A phenylalanine on the target's N-terminal helix lay amid a stretch of greasy side chains that formed the main contact surface for the starting design. The target was an OB-fold protein from Terrisporobacter, and the binder was a 69-residue minibinder with three helices.

Target sequence: MFIVLIFISDIFSLSKNVKIEIDVDKLLDAYKKSEYWSDKKYEGKYIKLKAIIWHIDLDEKNNTLSIKLKGNDTYKLEATAYDITPRCIEYIENMYEGKDITIYGNFDREENKFIIYMRYFK

Starting binder sequence: SSLPSEEEIEREEEELMAQSARILREDPSLEPRLARLVAKAGRNPAAIAFAMQSFIYRVKLERRQAAQQ

All structures and binding effects described here were computed, not measured. Each trial was built on, and compared with, the best design up to that point, called the parent.

## Trial 1: M52Y

Binder M52, in helix 3, rested against target I8 and F12. M52Y was strongly disfavored by the calculation and was discarded. The variant could not be placed reliably on the target. A rigid, hydroxyl-bearing ring probably fitted this nonpolar surface less well than flexible methionine.

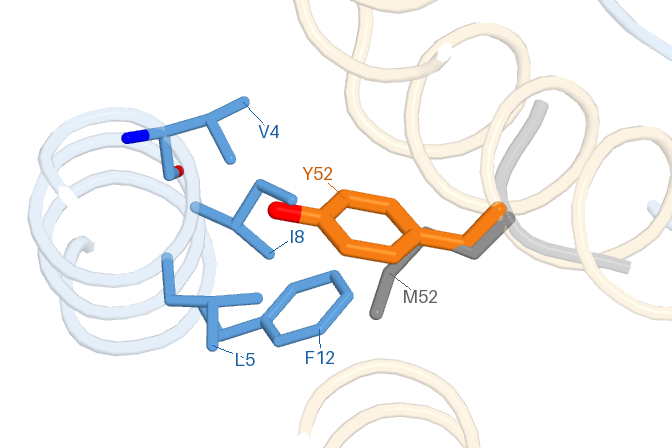
M52Y on the parent's pose near target V4, L5, I8 and F12, with the old side chain gray, the new one orange and target residues blue. Here and below, any dashes link polar atoms that lie close in one sampled model; the discussion ignores those that don't recur across predictions.

## Trial 2: E13F

Binder E13, in helix 1, lay against target F12. E13F was predicted to weaken binding, and the parent was kept. No dependable binding mode emerged, so the cause remained unclear, but an aromatic neighbor was evidently not enough to make phenylalanine suitable here.

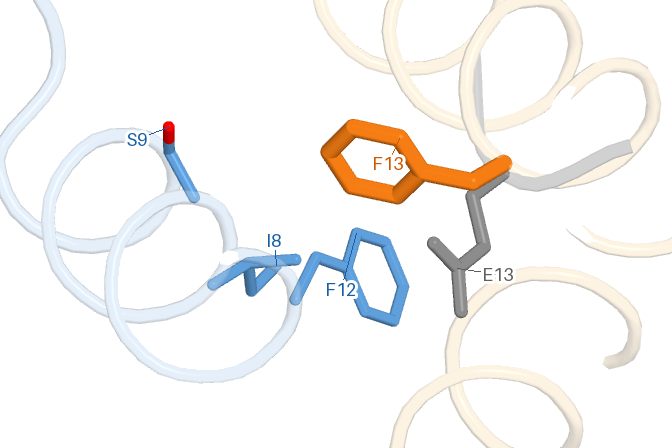
E13F on the parent's pose, with target I8, S9 and F12.

## Trial 3: E31Y+V38M

Both substitutions fell in binder helix 2. E31 contacted target F2 and V4 and hydrogen-bonded to the backbone of I3 and V4, while binder V38 met target V4, F7 and I8. The pair gave a large predicted loss and was dropped. Its placement was uncertain. Tyrosine may have disrupted the backbone bonds, or methionine may have crowded the helix; the effects could not be separated.

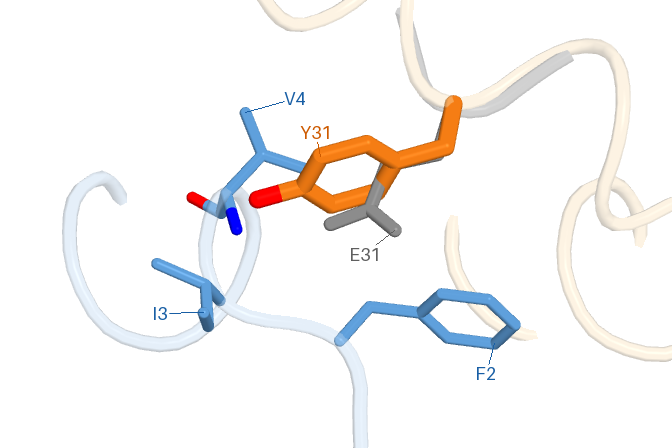
E31Y on the parent's pose, with target F2, I3 and V4.

## Trial 4: A46E

Binder A46, in helix 3, only grazed target C88. A46E left predicted binding essentially unchanged and was not adopted. The glutamate lay against target R119, while binder E13 gained a salt bridge to that arginine and binder E10 reached target K16. These probably exposed contacts brought no net benefit.

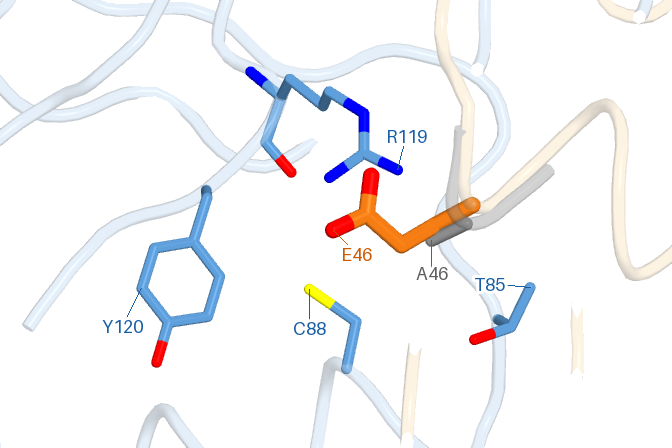
A46E with target T85, C88, R119 and Y120.

## Trial 5: I9E

Binder I9, in helix 1, made marginal contact with target Y120. I9E performed about as well as the parent in silico, and the parent stayed. The binder shifted, leaving E9 just brushing target K16 and R119, and binder E13 paired with K16. Neither side chain at position 9 appeared to contribute much.

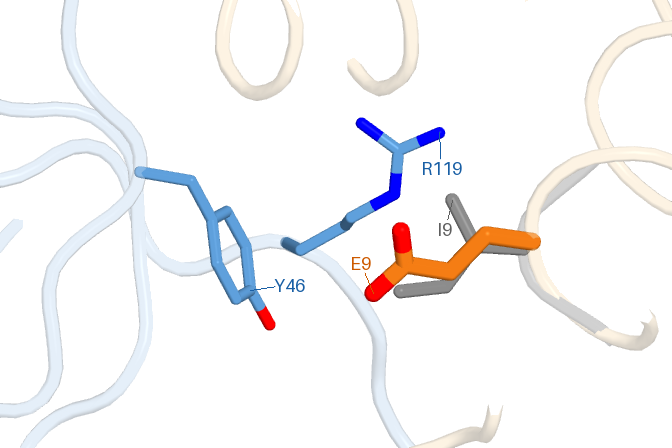
I9E with target Y46 and R119, the parent overlaid on the new pose.

## Trial 6: E6K+M52S

Binder E6, in helix 1, lay at the fringe of target K122, and binder M52 covered target I8 and F12. The combination was expected to reduce affinity and was rejected. The model settled on no reliable arrangement. Serine may have left the hydrophobic patch uncovered, and the new lysine may have repelled K122, but neither was tested alone.

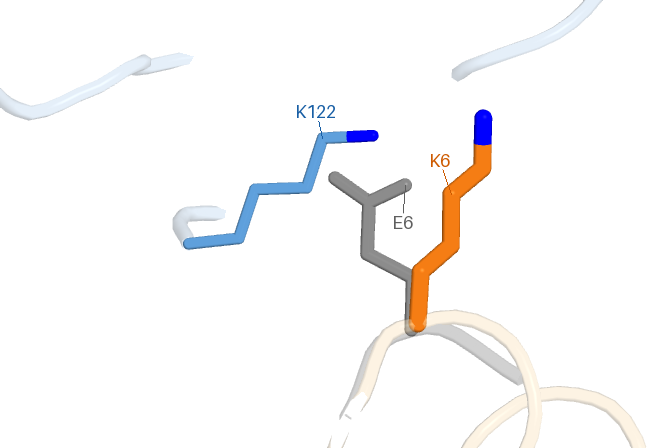
E6K on the parent's pose, with target K122.

## Trial 7: L3W

Binder L3, in the N-terminal loop, leaned on target Y91. L3W outperformed the parent in silico and replaced it. The pose shifted, and W3 lay across target K48, T102, I103, Y104 and Y120. Binder I9 also reached target Y104, binder N44 met target Y117, and binder E13 paired with target R119. The broad indole ring probably suited the tyrosines and the aliphatic stem of the lysine on this largely β-strand surface.

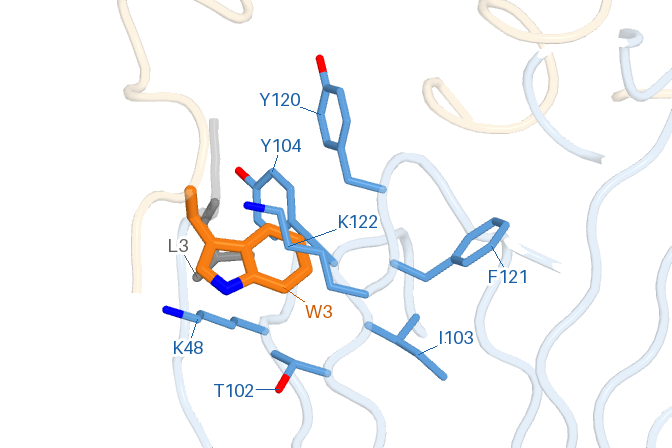
L3W with target K48, T102, I103, Y104, Y120, F121 and K122, the parent overlaid on the new pose.

## Trial 8: K40R

Binder K40, in helix 2, was only loosely in touch with target N62, T64, Y82 and D83. The calculation rated K40R about level with the parent, which was retained. Arginine formed a salt bridge with target D83, a hydrogen bond to the N62 backbone and a contact with Y82. Binder Q53 gained a hydrogen bond to target R119, but binder E13 lost its salt bridge there, so gains and losses may have canceled.

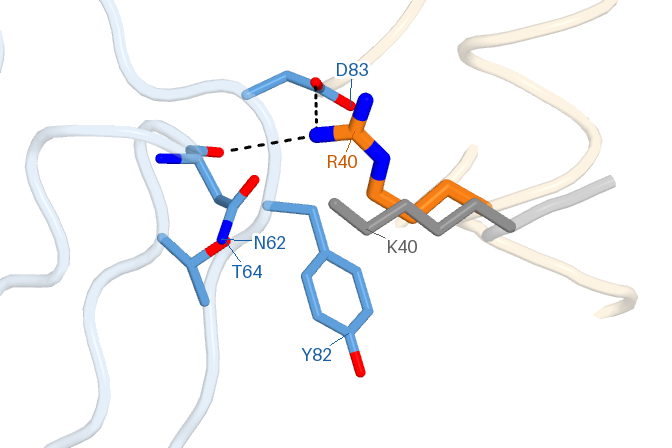
K40R with target N62, T64, Y82 and D83.

## Trial 9: E31D

Binder E31 lay against target F2 and V4 and bonded to the backbone of I3 and V4. E31D was predicted to weaken binding sharply and was discarded. No trustworthy complex was obtained. Because aspartate preserved the charge, length probably mattered: the extra methylene of glutamate could both cover nonpolar neighbors and extend the carboxylate toward the start of the target helix.

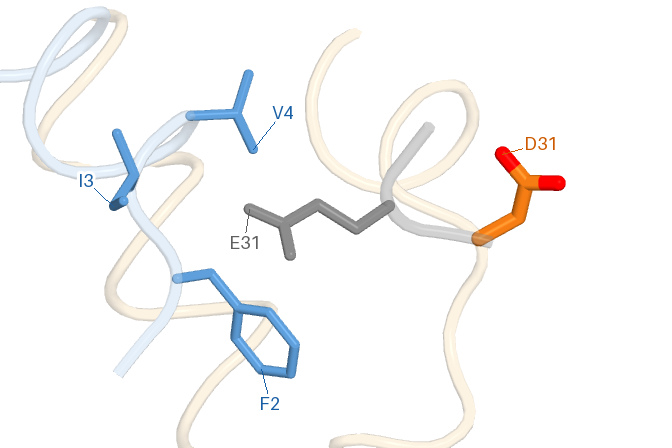
E31D on the parent's pose, with target F2, I3 and V4.

## Trial 10: L24I+A46V

Binder L24, in helix 1, touched target F2 and L5. Binder A46 contacted target Y117 and R119, and its backbone hydrogen-bonded to target Y46 and N106. The double variant underperformed badly in silico and was not kept. The pose moved: I24 lost target L5, V46 lost the backbone bonds, and W3 left target K48 and T102. Binder E12 also lost its salt bridge to target R119. Either β-branched residue could have been awkward in a helix at close quarters with the target.

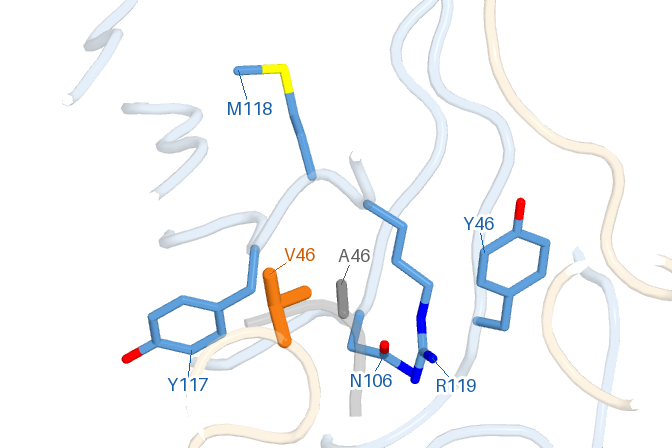
A46V with target Y46, N106, Y117, M118 and R119.

## Trial 11: W3M

Binder W3 spanned target K48, T102, I103, Y104 and Y120. W3M was disfavored by the calculation, so tryptophan stayed. Methionine retained only K48 and Y104, and binder I9, P45 and A46 also lost contacts. As with leucine earlier, a smaller aliphatic side chain apparently could not match the coverage of the ring.

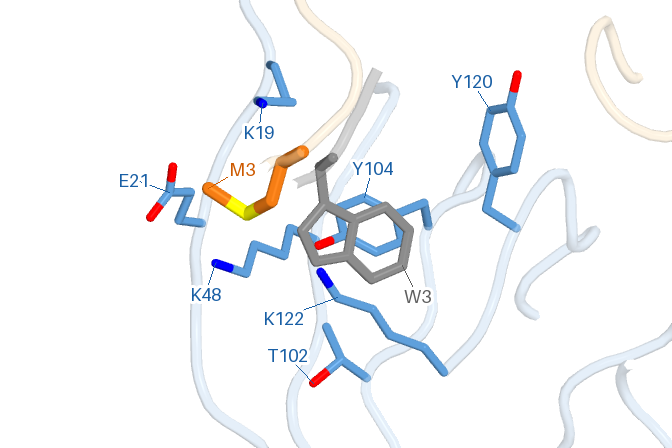
W3M with target K19, E21, K48, T102, Y104, Y120 and K122.

## Trial 12: L24M+N44H

Binder L24 sat against target F2 and L5, and binder N44, in the loop before helix 3, against target Y117. Together the substitutions produced a large predicted gain, and the variant became the parent. M24 kept its neighbors and added target V4. H44 contacted target N106 and Y117 and hydrogen-bonded to D108. Elsewhere, binder E31 lost its bond to the target I3 backbone, and binder Q53 gained one to target R119. Longer hydrophobic reach and a ring able to donate a hydrogen bond were both plausible contributors, but their shares were unresolved.

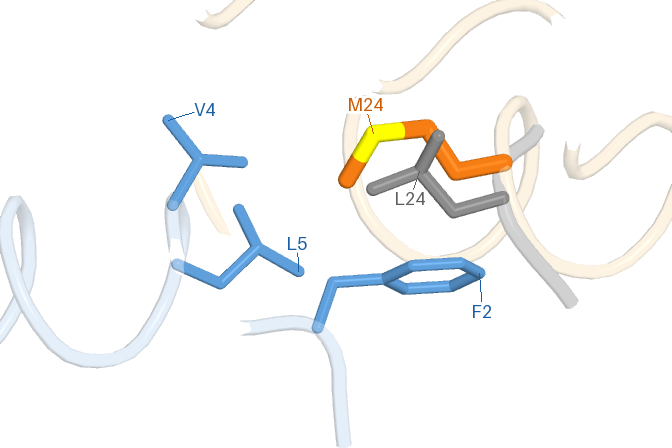
L24M with target F2, V4 and L5.

## Trial 13: S54F

Binder S54, in helix 3, touched target D83 and hydrogen-bonded to its backbone. S54F was expected to enhance affinity and was carried forward. Phenylalanine gave up the hydrogen bond but stayed against D83. Binder W3 gained target F121 and binder I9 gained target Y120, while a few other contacts lapsed. The local contacts did not readily explain the gain, which may have reflected a subtle reseating of the binder.

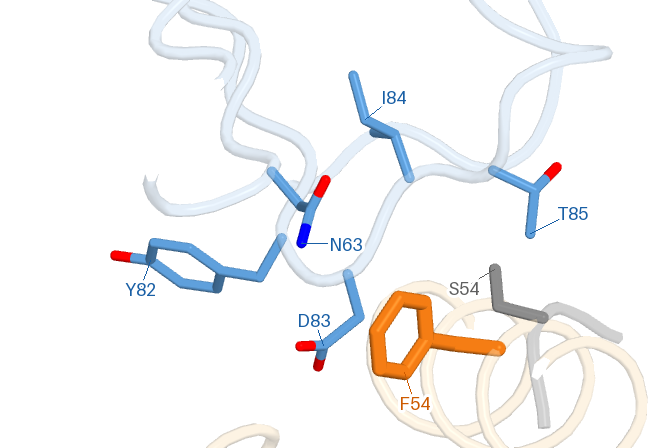
S54F with target N63, Y82, D83, I84 and T85.

## Trial 14: K40V

Binder K40 by now formed a salt bridge with target D83. K40V brought a large predicted loss and was rejected. The variant had no well-defined position on the target. Short, uncharged valine could not pair with the aspartate and may also have been less comfortable in the helix.

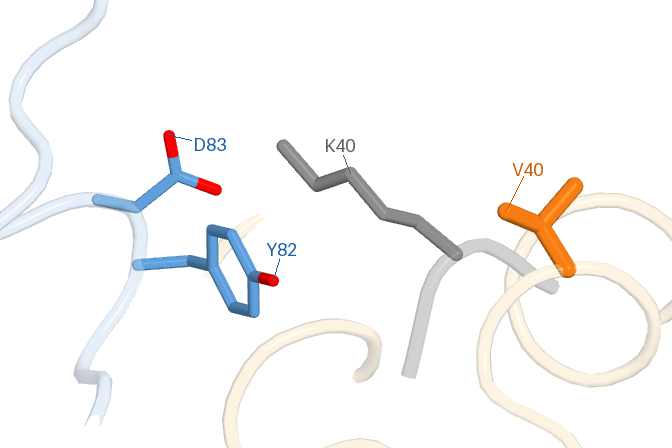
K40V on the parent's pose, with target Y82 and D83.

## Trial 15: H44E

Binder H44 rested on target N106 and Y117 and hydrogen-bonded to D108. The calculation strongly disfavored H44E, and histidine was retained. The complex could not be modelled with confidence. Glutamate probably placed a negative charge beside D108 while removing both the donor and the ring.

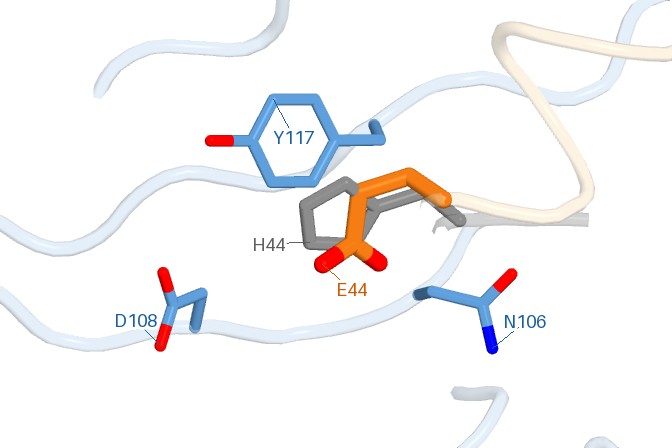
H44E on the parent's pose, with target N106, D108 and Y117.

## Trial 16: K40R

Arginine was tried in the current parent, where binder K40 paired with target D83. K40R made no appreciable difference to predicted binding and was not adopted. The salt bridge persisted, suggesting that either long, positively charged side chain could serve.

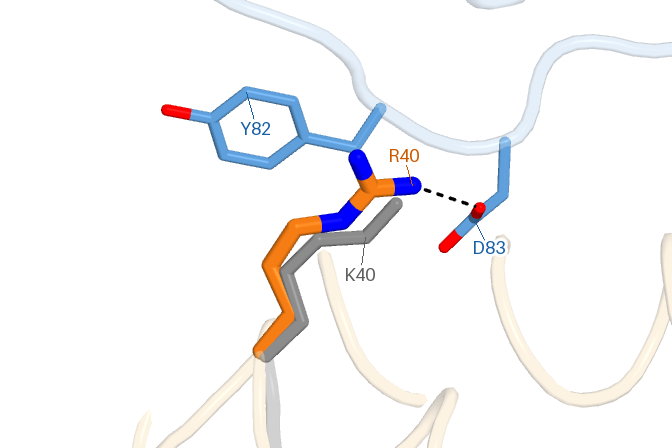
K40R with target Y82 and D83.

## Trial 17: E10Q

Binder E10, in helix 1, lay against target K16. E10Q was roughly neutral in silico, so the parent stood. Glutamine held no stable target contact, while binder P28 picked up target F2 and binder K40 reached target Y82. The contact with K16 therefore seemed dispensable.

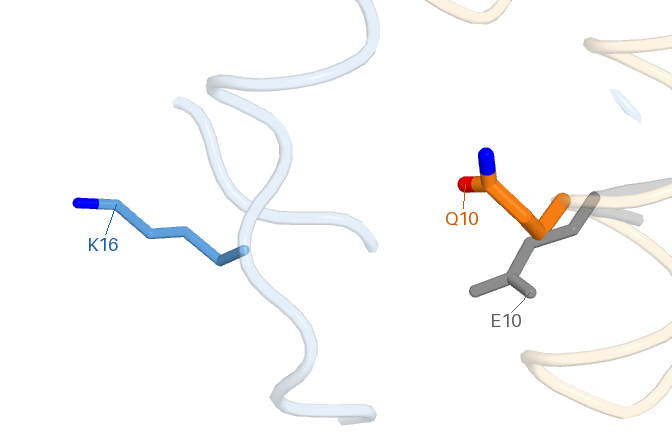
E10Q with target K16.

## The final design and the target's preferences

The best design overall carried L3W+L24M+N44H+S54F. It far outperformed the starting design in silico, and its interface was predicted with confidence.

Final binder sequence: SSWPSEEEIEREEEELMAQSARIMREDPSLEPRLARLVAKAGRHPAAIAFAMQFFIYRVKLERRQAAQQ

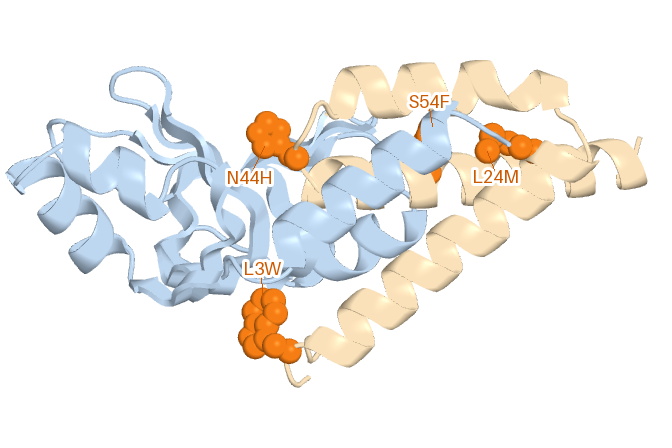
The whole final complex, with the target pale blue, the binder pale orange and side chains that differ from the start as orange spheres.

The predictions favored aliphatic coverage of the target's N-terminal segment, from F2 to F12, supplied by binder M17, M24, L34, V38, I48 and M52. Binder position 31 called for the length of glutamate beside target F2 and V4. On the strands, the models preferred a broad aromatic at binder position 3, facing target K48, Y104 and Y120, and histidine at position 44, near target Y117 and D108. Binder A46 allowed backbone bonds to target Y46 and N106, while binder F50 covered target A81, I84 and M118. Near target D83, lysine or arginine suited binder position 40, and phenylalanine was preferred to serine at 54.

The calculations argued against tyrosine at binder position 52, phenylalanine at 13, aspartate at 31, valine at 40, glutamate at 44 and smaller aliphatic residues at 3. β-branching at positions 24 and 46 was disfavored as a pair. Extra polar contacts around target K16 and R119 offered no predicted advantage on their own.